# Shaping a nanobody against a RelE/StbE toxin

A tyrosine on a strand near the target's N-terminus marks this binding site, alongside a glutamine, aliphatic side chains on other strands and the start of a helix. The target is a bacterial type II toxin-antitoxin mRNA interferase of the RelE/StbE family, and the binder is a 113-residue nanobody.

Target sequence: MVLYKTPSFIRAAKQLIKKNPYISNDFKNTLEKLAEDPFDAQLKTHKLKGRLFGSYACSVNYEIRIIFQLIKDDDKREKIILFEGIGTHDNVY

Starting nanobody: EVQLVESGGGVVQPGGSLRLSCVASRIKSGLEAMAWYRQTPGNQRDWLATILIEGGTAYADSVKGRFTVSRDNAKNTVYLQMNSLRPEDTALYYCRDYENDYWGQGTLVTVSS

Here is the predicted structure of the unmutated complex.
Amino acid sequence: MVLYKTPSFIRAAKQLIKKNPYISNDFKNTLEKLAEDPFDAQLKTHKLKGRLFGSYACSVNYEIRIIFQLIKDDDKREKIILFEGIGTHDNVY
Amino acid sequence: EVQLVESGGGVVQPGGSLRLSCVASRIKSGLEAMAWYRQTPGNQRDWLATILIEGGTAYADSVKGRFTVSRDNAKNTVYLQMNSLRPEDTALYYCRDYENDYWGQGTLVTVSS
């Protein structure tokens, strides 16, 4: 999987890690698992409803979520993860 | 600064088709990731489709199979082909540039008898 990080996602991730340095390893591990398989059971990936309908969420830890889209390029048979946001449940939903 | 201008909205009967355009200007770098959203009164903007500069796409379930996003990189233009339109597709349609975090002003689509 190819990872595409939007500027807003990068800013949110940097702020979150600065405020909560202890999640840095969980964040790194989550990105590695997403790159291997976004539906790995440990990620607890699920499809969102409402304004984020069609997007997915996964767990960094019990509190922190990443919101992303799965993009496929059928011509290249390539799958891309576009990161939309990161934060606590209340801040991303 | 980047400007995004949507066009192609209008009034169409149920089952009809429209093609929306989003033209980007004043850009210094490519439009790496572009998306279409729509908004009905009193609601947040709903994501519809995303297209990457290399051609990769994603669609919201509500429009998959009916809407097709495409792009012409030579013209800095992204399109949304909307087929089999329904009254619930009535909305203000926006394009978005993820790289620069810009939105267009929107183009109105009305689907009614």

Nothing here is measured: every structure and outcome is a computed prediction. Numbering is sequential along each chain, without an antibody scheme. Each round mutates the working design, the best nanobody so far, and is compared with it.

## CDR3 and CDR2

Problem: In CDR3, N100 has no steady contact and D101 grazes target R11. Does N100→Y with D101→N improve recognition?

Solution: No, predicted recognition is about the same, and the starting nanobody remains the working design. Y100 only brushes target S8 and R11, while N101 has no steady partner. Gains elsewhere may offset the loss of binder D61's salt bridge to target K47.

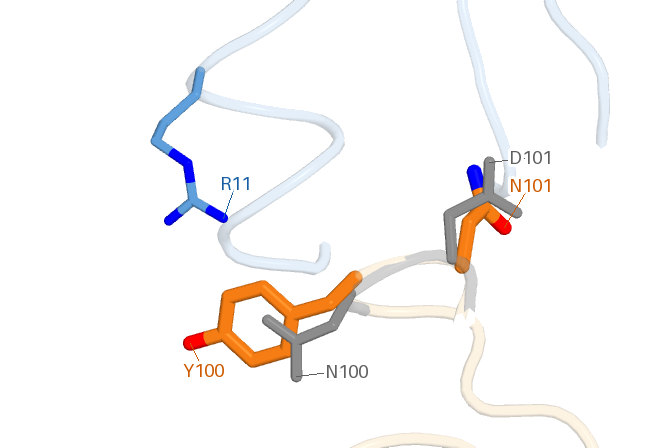
N100→Y and D101→N near target R11, with old side chains gray and overlaid on the new pose, new ones orange and target residues blue. Here and below, any dashes link polar atoms that lie close in one sampled model; the text follows the consensus of the predictions, so the two can differ.

Problem: CDR2's G56 skims target I71, K72 and D73, and CDR3's E99 hydrogen-bonds to target Y4. Is the binder worse after G56→S and E99→Y?

Solution: Yes, it is predicted to bind worse, and no reliable pose emerges. Losing glycine's flexibility or replacing the acid with a ring could each be responsible.

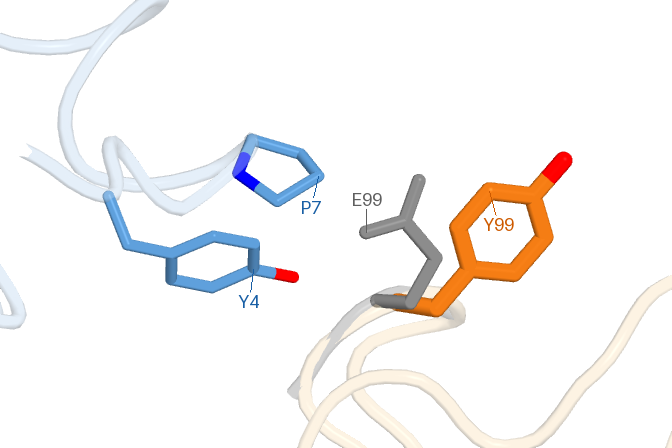
E99→Y overlaid on the earlier pose, beside target Y4 and P7.

Problem: CDR2's L52 rests against target I71 and I80. What does L52→G mean for binding?

Solution: Greatly reduced predicted binding, with no dependable pose. Glycine has no side chain, so it probably leaves this hydrophobic patch uncovered.

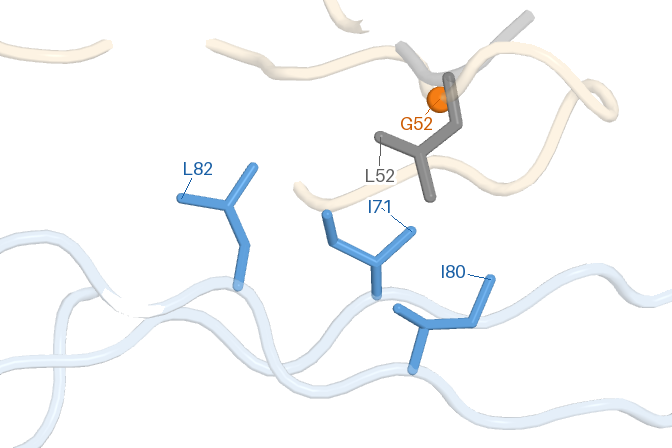
L52→G overlaid on the earlier pose, with target I71, I80 and L82.

Problem: Besides L52 on that patch, CDR3's Y98 lies against target T6 and L82 and hydrogen-bonds to target Q69. How do L52→F and Y98→H alter the interaction?

Solution: The modelled interaction is diminished and its geometry uncertain. Phenylalanine may fit leucine's space poorly, and histidine may fall short of target Q69, but the effects cannot be separated.

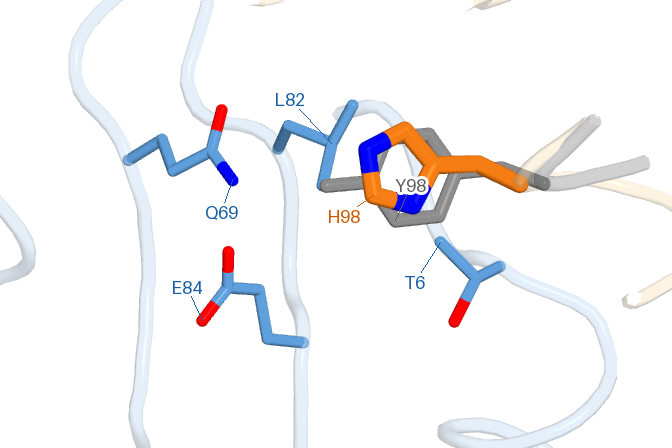
Y98→H overlaid on the earlier pose, with target T6, Q69, L82 and E84.

Problem: Next to the lightly touching G56, CDR2's T57 shares a backbone hydrogen bond with target K72. Could you say whether G56→R with T57→F is favourable?

Solution: It is predicted to be neutral and is not kept. The nanobody sits differently: F57 leans on target D75, and R56 forms a salt bridge with target E78 but approaches the like charge of target K76. Attraction and repulsion may roughly cancel.

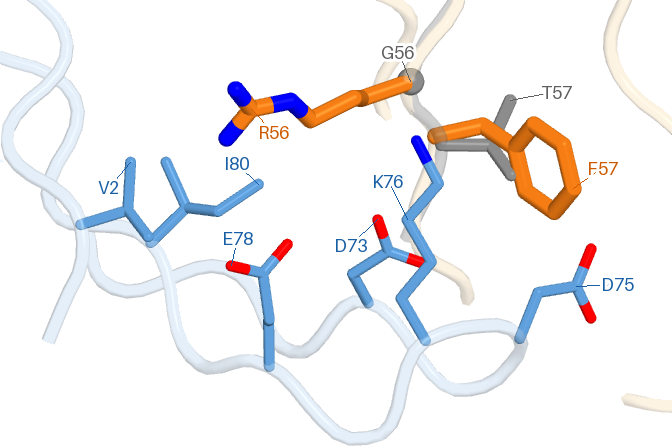
G56→R and T57→F, with the old binder overlaid on the new pose, near target D75, K76 and E78.

## The loops around target Y4 and Q69

Problem: CDR1's E32 and A33 both lie against target Y4. Do E32→H and A33→L improve recognition?

Solution: No, predicted recognition worsens, and the complex cannot be placed with confidence. Leucine may crowd a space that suits alanine, though histidine could also contribute.

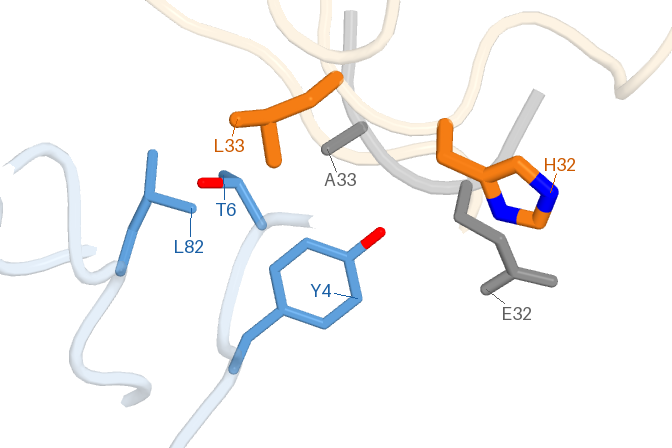
E32→H and A33→L beside target Y4, T6 and L82.

Problem: Binder T57 bonds to the backbone of target K72, while binder Y98 reaches target T6, Q69 and L82. Is the binder worse after T57→M and Y98→N?

Solution: Yes, it is expected to bind worse, with no trustworthy pose. Methionine can still make a backbone bond, so suspicion leans toward asparagine, which lacks tyrosine's reach and broad face.

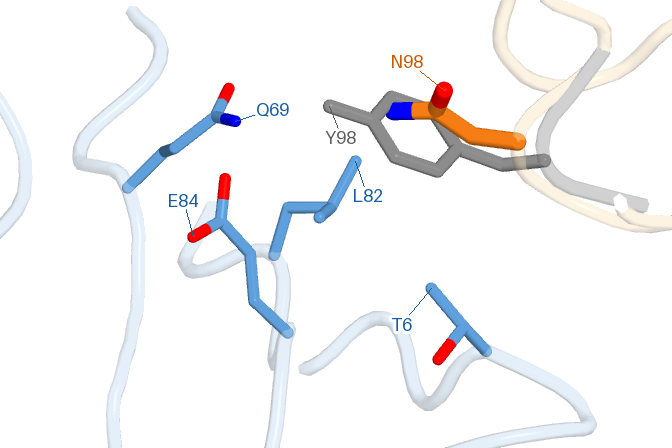
Y98→N overlaid on the earlier pose, with target T6, Q69, L82 and E84.

Problem: Binder E99 hydrogen-bonds to target Y4, and its neighbour N100 has no steady partner. What follows from E99→D with N100→Y?

Solution: Greatly enhanced predicted binding, making this the working design. D99 keeps the bond to target Y4 and adds a backbone bond with target S8. Both new residues press on target P7, and binder A33 and L52 now meet target L82.

The shorter acid may draw CDR3 toward the helix, where proline offers a good surface for an aromatic ring. N100→Y brought no gain alongside D101→N, so its setting seems to matter.

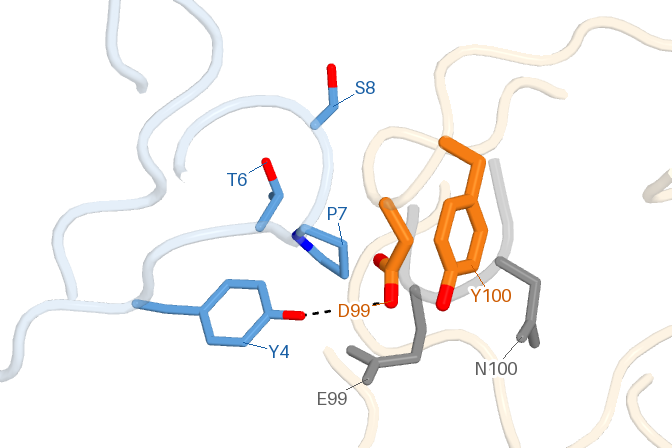
E99→D and N100→Y beside target Y4, T6, P7 and S8.

Problem: Binder L52 now nestles among target I71, I80 and L82. How does L52→Y alter the interaction?

Solution: The predicted interaction is sharply diminished, without a credible pose. Since glycine also fares badly, the patch seems to need a medium-sized, branched hydrophobic group.

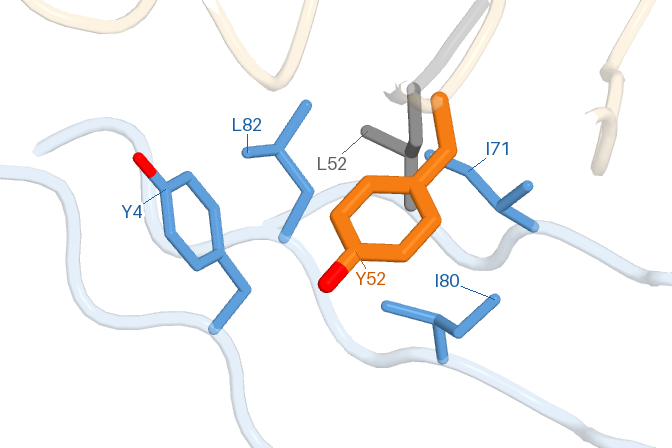
L52→Y among target Y4, I71, I80 and L82.

Problem: Binder A33 touches target L82, and CDR2's T50 hydrogen-bonds to target Q69 while contacting target I71. Would A33→M with T50→Q be favourable?

Solution: No, it is predicted to be strongly unfavourable, and no pose is convincing. Both replacements are longer and may hold the surfaces apart.

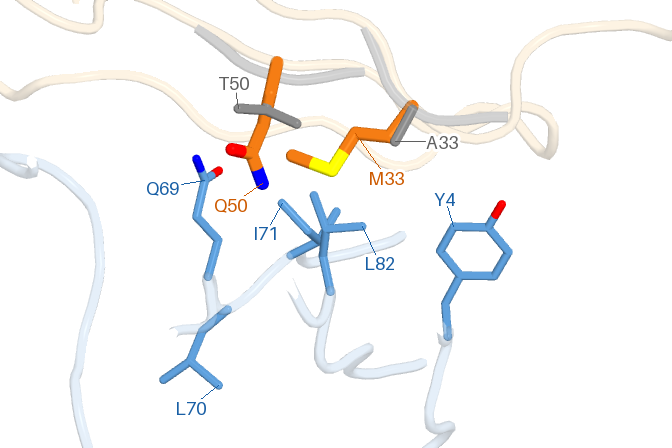
A33→M and T50→Q overlaid on the earlier pose, near target Y4, Q69, I71 and L82.

Problem: In CDR1, S29 has no steady contact and E32 rests on target Y4. Do S29→K and E32→I improve recognition?

Solution: Yes, predicted recognition improves, and both mutations enter the working design. K29 finds no steady partner, while I32 lies against target Y4. Binder L52 now reaches that ring too, although binder D99 loses its bond to it. Isoleucine plausibly suits an aromatic face better than an acid does, but neither mutation is tested alone.

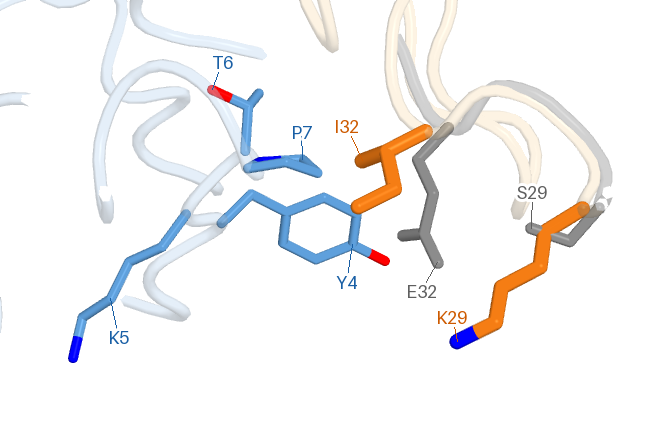
S29→K and E32→I near target Y4, K5, T6 and P7.

## The helix edge and the strands

Problem: CDR2's E54 forms a salt bridge with target K76. Binder Y98 bonds to target Q69 and covers target L82 and E84. Is the binder worse after E54→A and Y98→M?

Solution: Yes, it is predicted to bind far worse. A54 loses the salt bridge, and M98 keeps the packing but not the bond to target Q69. Either loss may outweigh a new salt bridge from binder R96 to target E84.

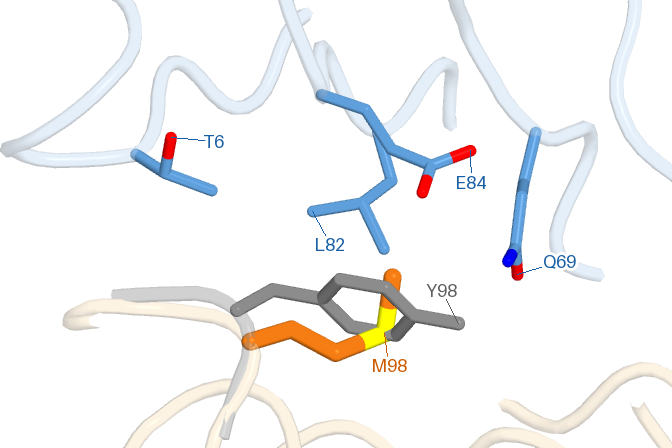
Y98→M beside target T6, Q69, L82 and E84.

Problem: Binder D101 now hydrogen-bonds to target S8. What does D101→N do to binding?

Solution: Predicted binding is enhanced, and N101 joins the working design. It only grazes target S8, so the contacts do not explain the gain. Removing a charge near binder D99 might help, although this mutation gave no gain when paired with N100→Y in the first round.

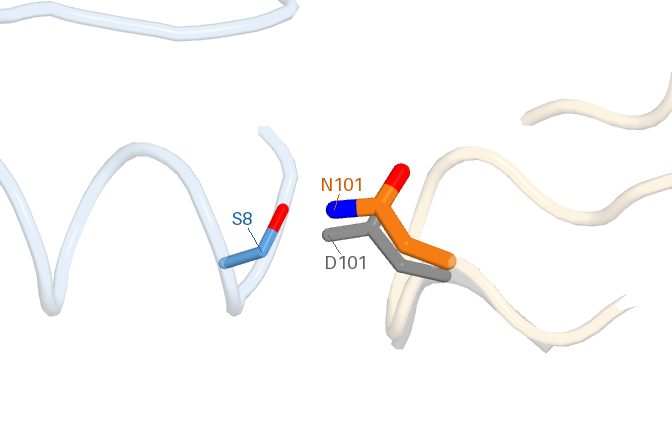
D101→N beside target S8.

Problem: Binder T50 engages target Q69 and I71, while binder D99 touches target P7 and makes backbone bonds with target S8. How do T50→S and D99→E alter the interaction?

Solution: The computed interaction is greatly diminished. S50 retains its contacts, but E99 loses the backbone-to-backbone bond. Binder Y98 lets go of target S8, and binder Y100 leaves target P7. The longer acid may displace CDR3, though serine's share is unknown.

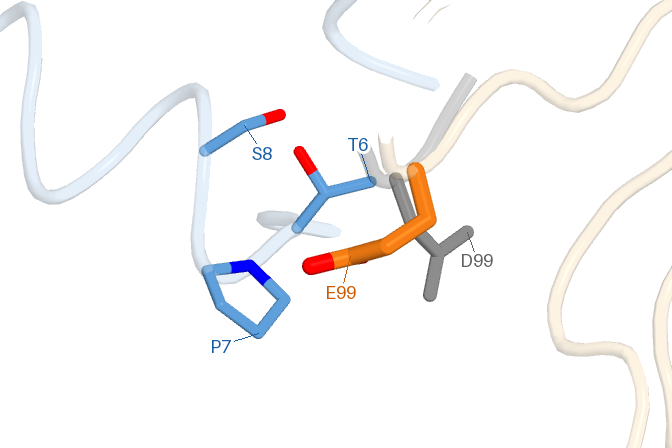
D99→E beside target T6, P7 and S8.

Problem: Binder L52 spans target Y4, I71, I80 and L82, and binder A58 brushes target L70 and I71. Could you say whether L52→Y with A58→S is favourable?

Solution: No, it is expected to be very unfavourable, and the pose is unresolved. Tyrosine alone was damaging earlier, making it the likelier cause.

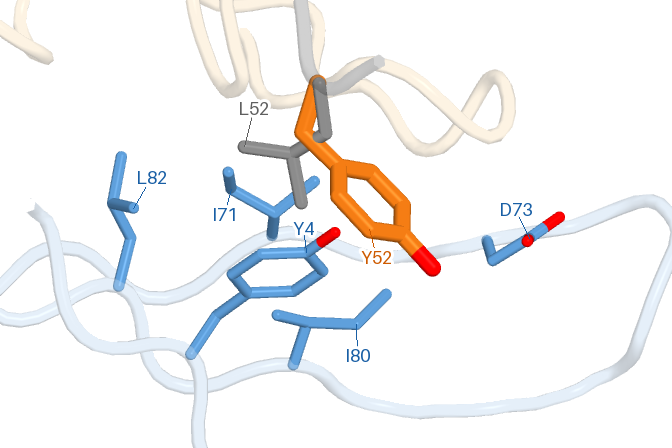
L52→Y among target Y4, I71, D73, I80 and L82.

Problem: Binder K29 has no steady partner, whereas L52 fills the hydrophobic patch. Do K29→S and L52→Y improve recognition?

Solution: No, predicted recognition worsens greatly. S29 also lacks a steady contact. Y52 stays on target I71 and I80 but misses target Y4 and L82, suggesting that a flat ring cannot match leucine's fit.

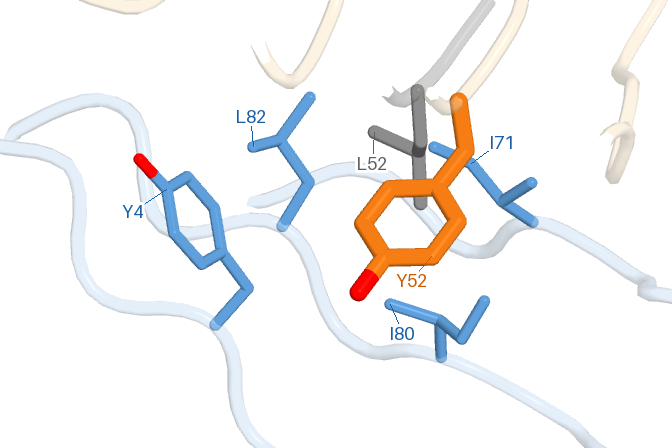
L52→Y with target Y4, I71, I80 and L82.

Problem: Binder I32 sits on target Y4, and binder D99 meets target P7 and S8. Is the binder worse after I32→P and D99→G?

Solution: Yes, its modelled binding is much worse. P32 still touches target Y4 and adds a backbone hydrogen bond to it. G99 keeps its bonds with target S8 but leaves target P7. That lost packing, a looser CDR3 or a constrained CDR1 could be the cause.

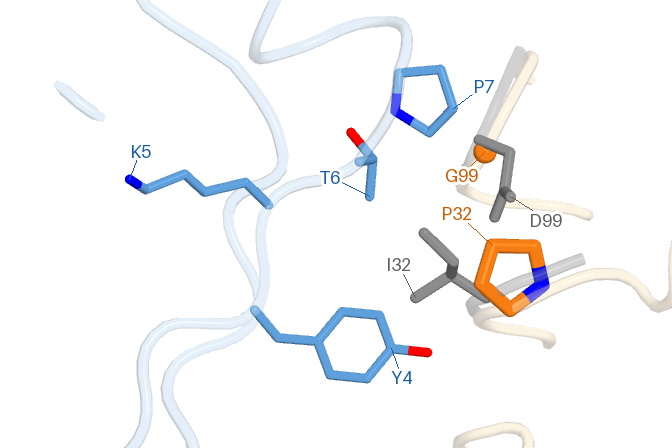
I32→P and D99→G near target Y4, K5, T6 and P7.

Problem: CDR2's A58 makes only glancing contact with target L70 and I71. What is the consequence of A58→S alone?

Solution: Reduced predicted binding, so alanine stays. S58 sits more firmly against target I71, but a hydroxyl on this nonpolar surface may shed water without gaining a partner.

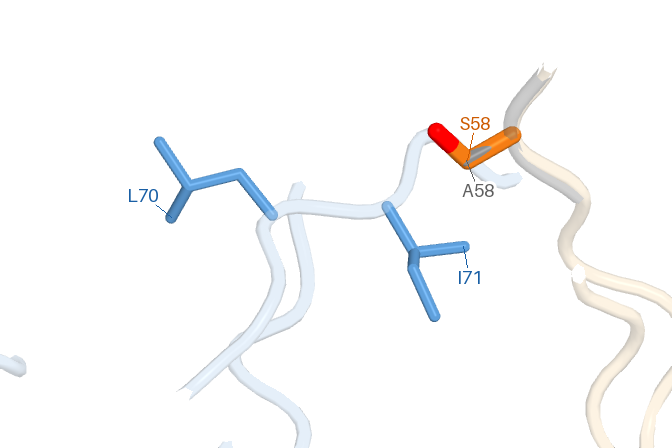
A58→S beside target L70 and I71.

## The whole interface

The best design carries S29→K, E32→I, E99→D, N100→Y and D101→N. It has a confidently modelled interface and is predicted to bind far better than the starting nanobody.

Final nanobody: EVQLVESGGGVVQPGGSLRLSCVASRIKKGLIAMAWYRQTPGNQRDWLATILIEGGTAYADSVKGRFTVSRDNAKNTVYLQMNSLRPEDTALYYCRDYDYNYWGQGTLVTVSS

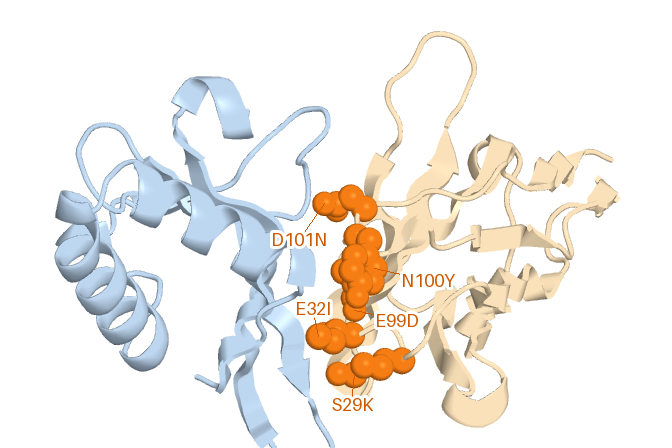
The final complex, with the target pale blue, the binder pale orange and side chains that differ from the start as orange spheres.

The predictions favor a close hydrophobic fit over the target's strands: binder L52 across target Y4, I71, I80 and L82, with I32 on target Y4 and a small A33 on target L82. Binder T50 and Y98 supply hydroxyls for target Q69, while binder T57 pairs with the backbone of target K72. Framework Q44 and W47 cover the target loop from G50 to G54.

At the helix, they favor a short aspartate at binder position 99 and a tyrosine at 100 against target P7, with neutral asparagine at 101 in that setting. They disfavor glycine or aromatic rings at binder position 52 and serine at 58. On weaker evidence from paired mutations, they also argue against enlarging binder A33, replacing T50, Y98 or D99, and giving up E54's salt bridge to target K76.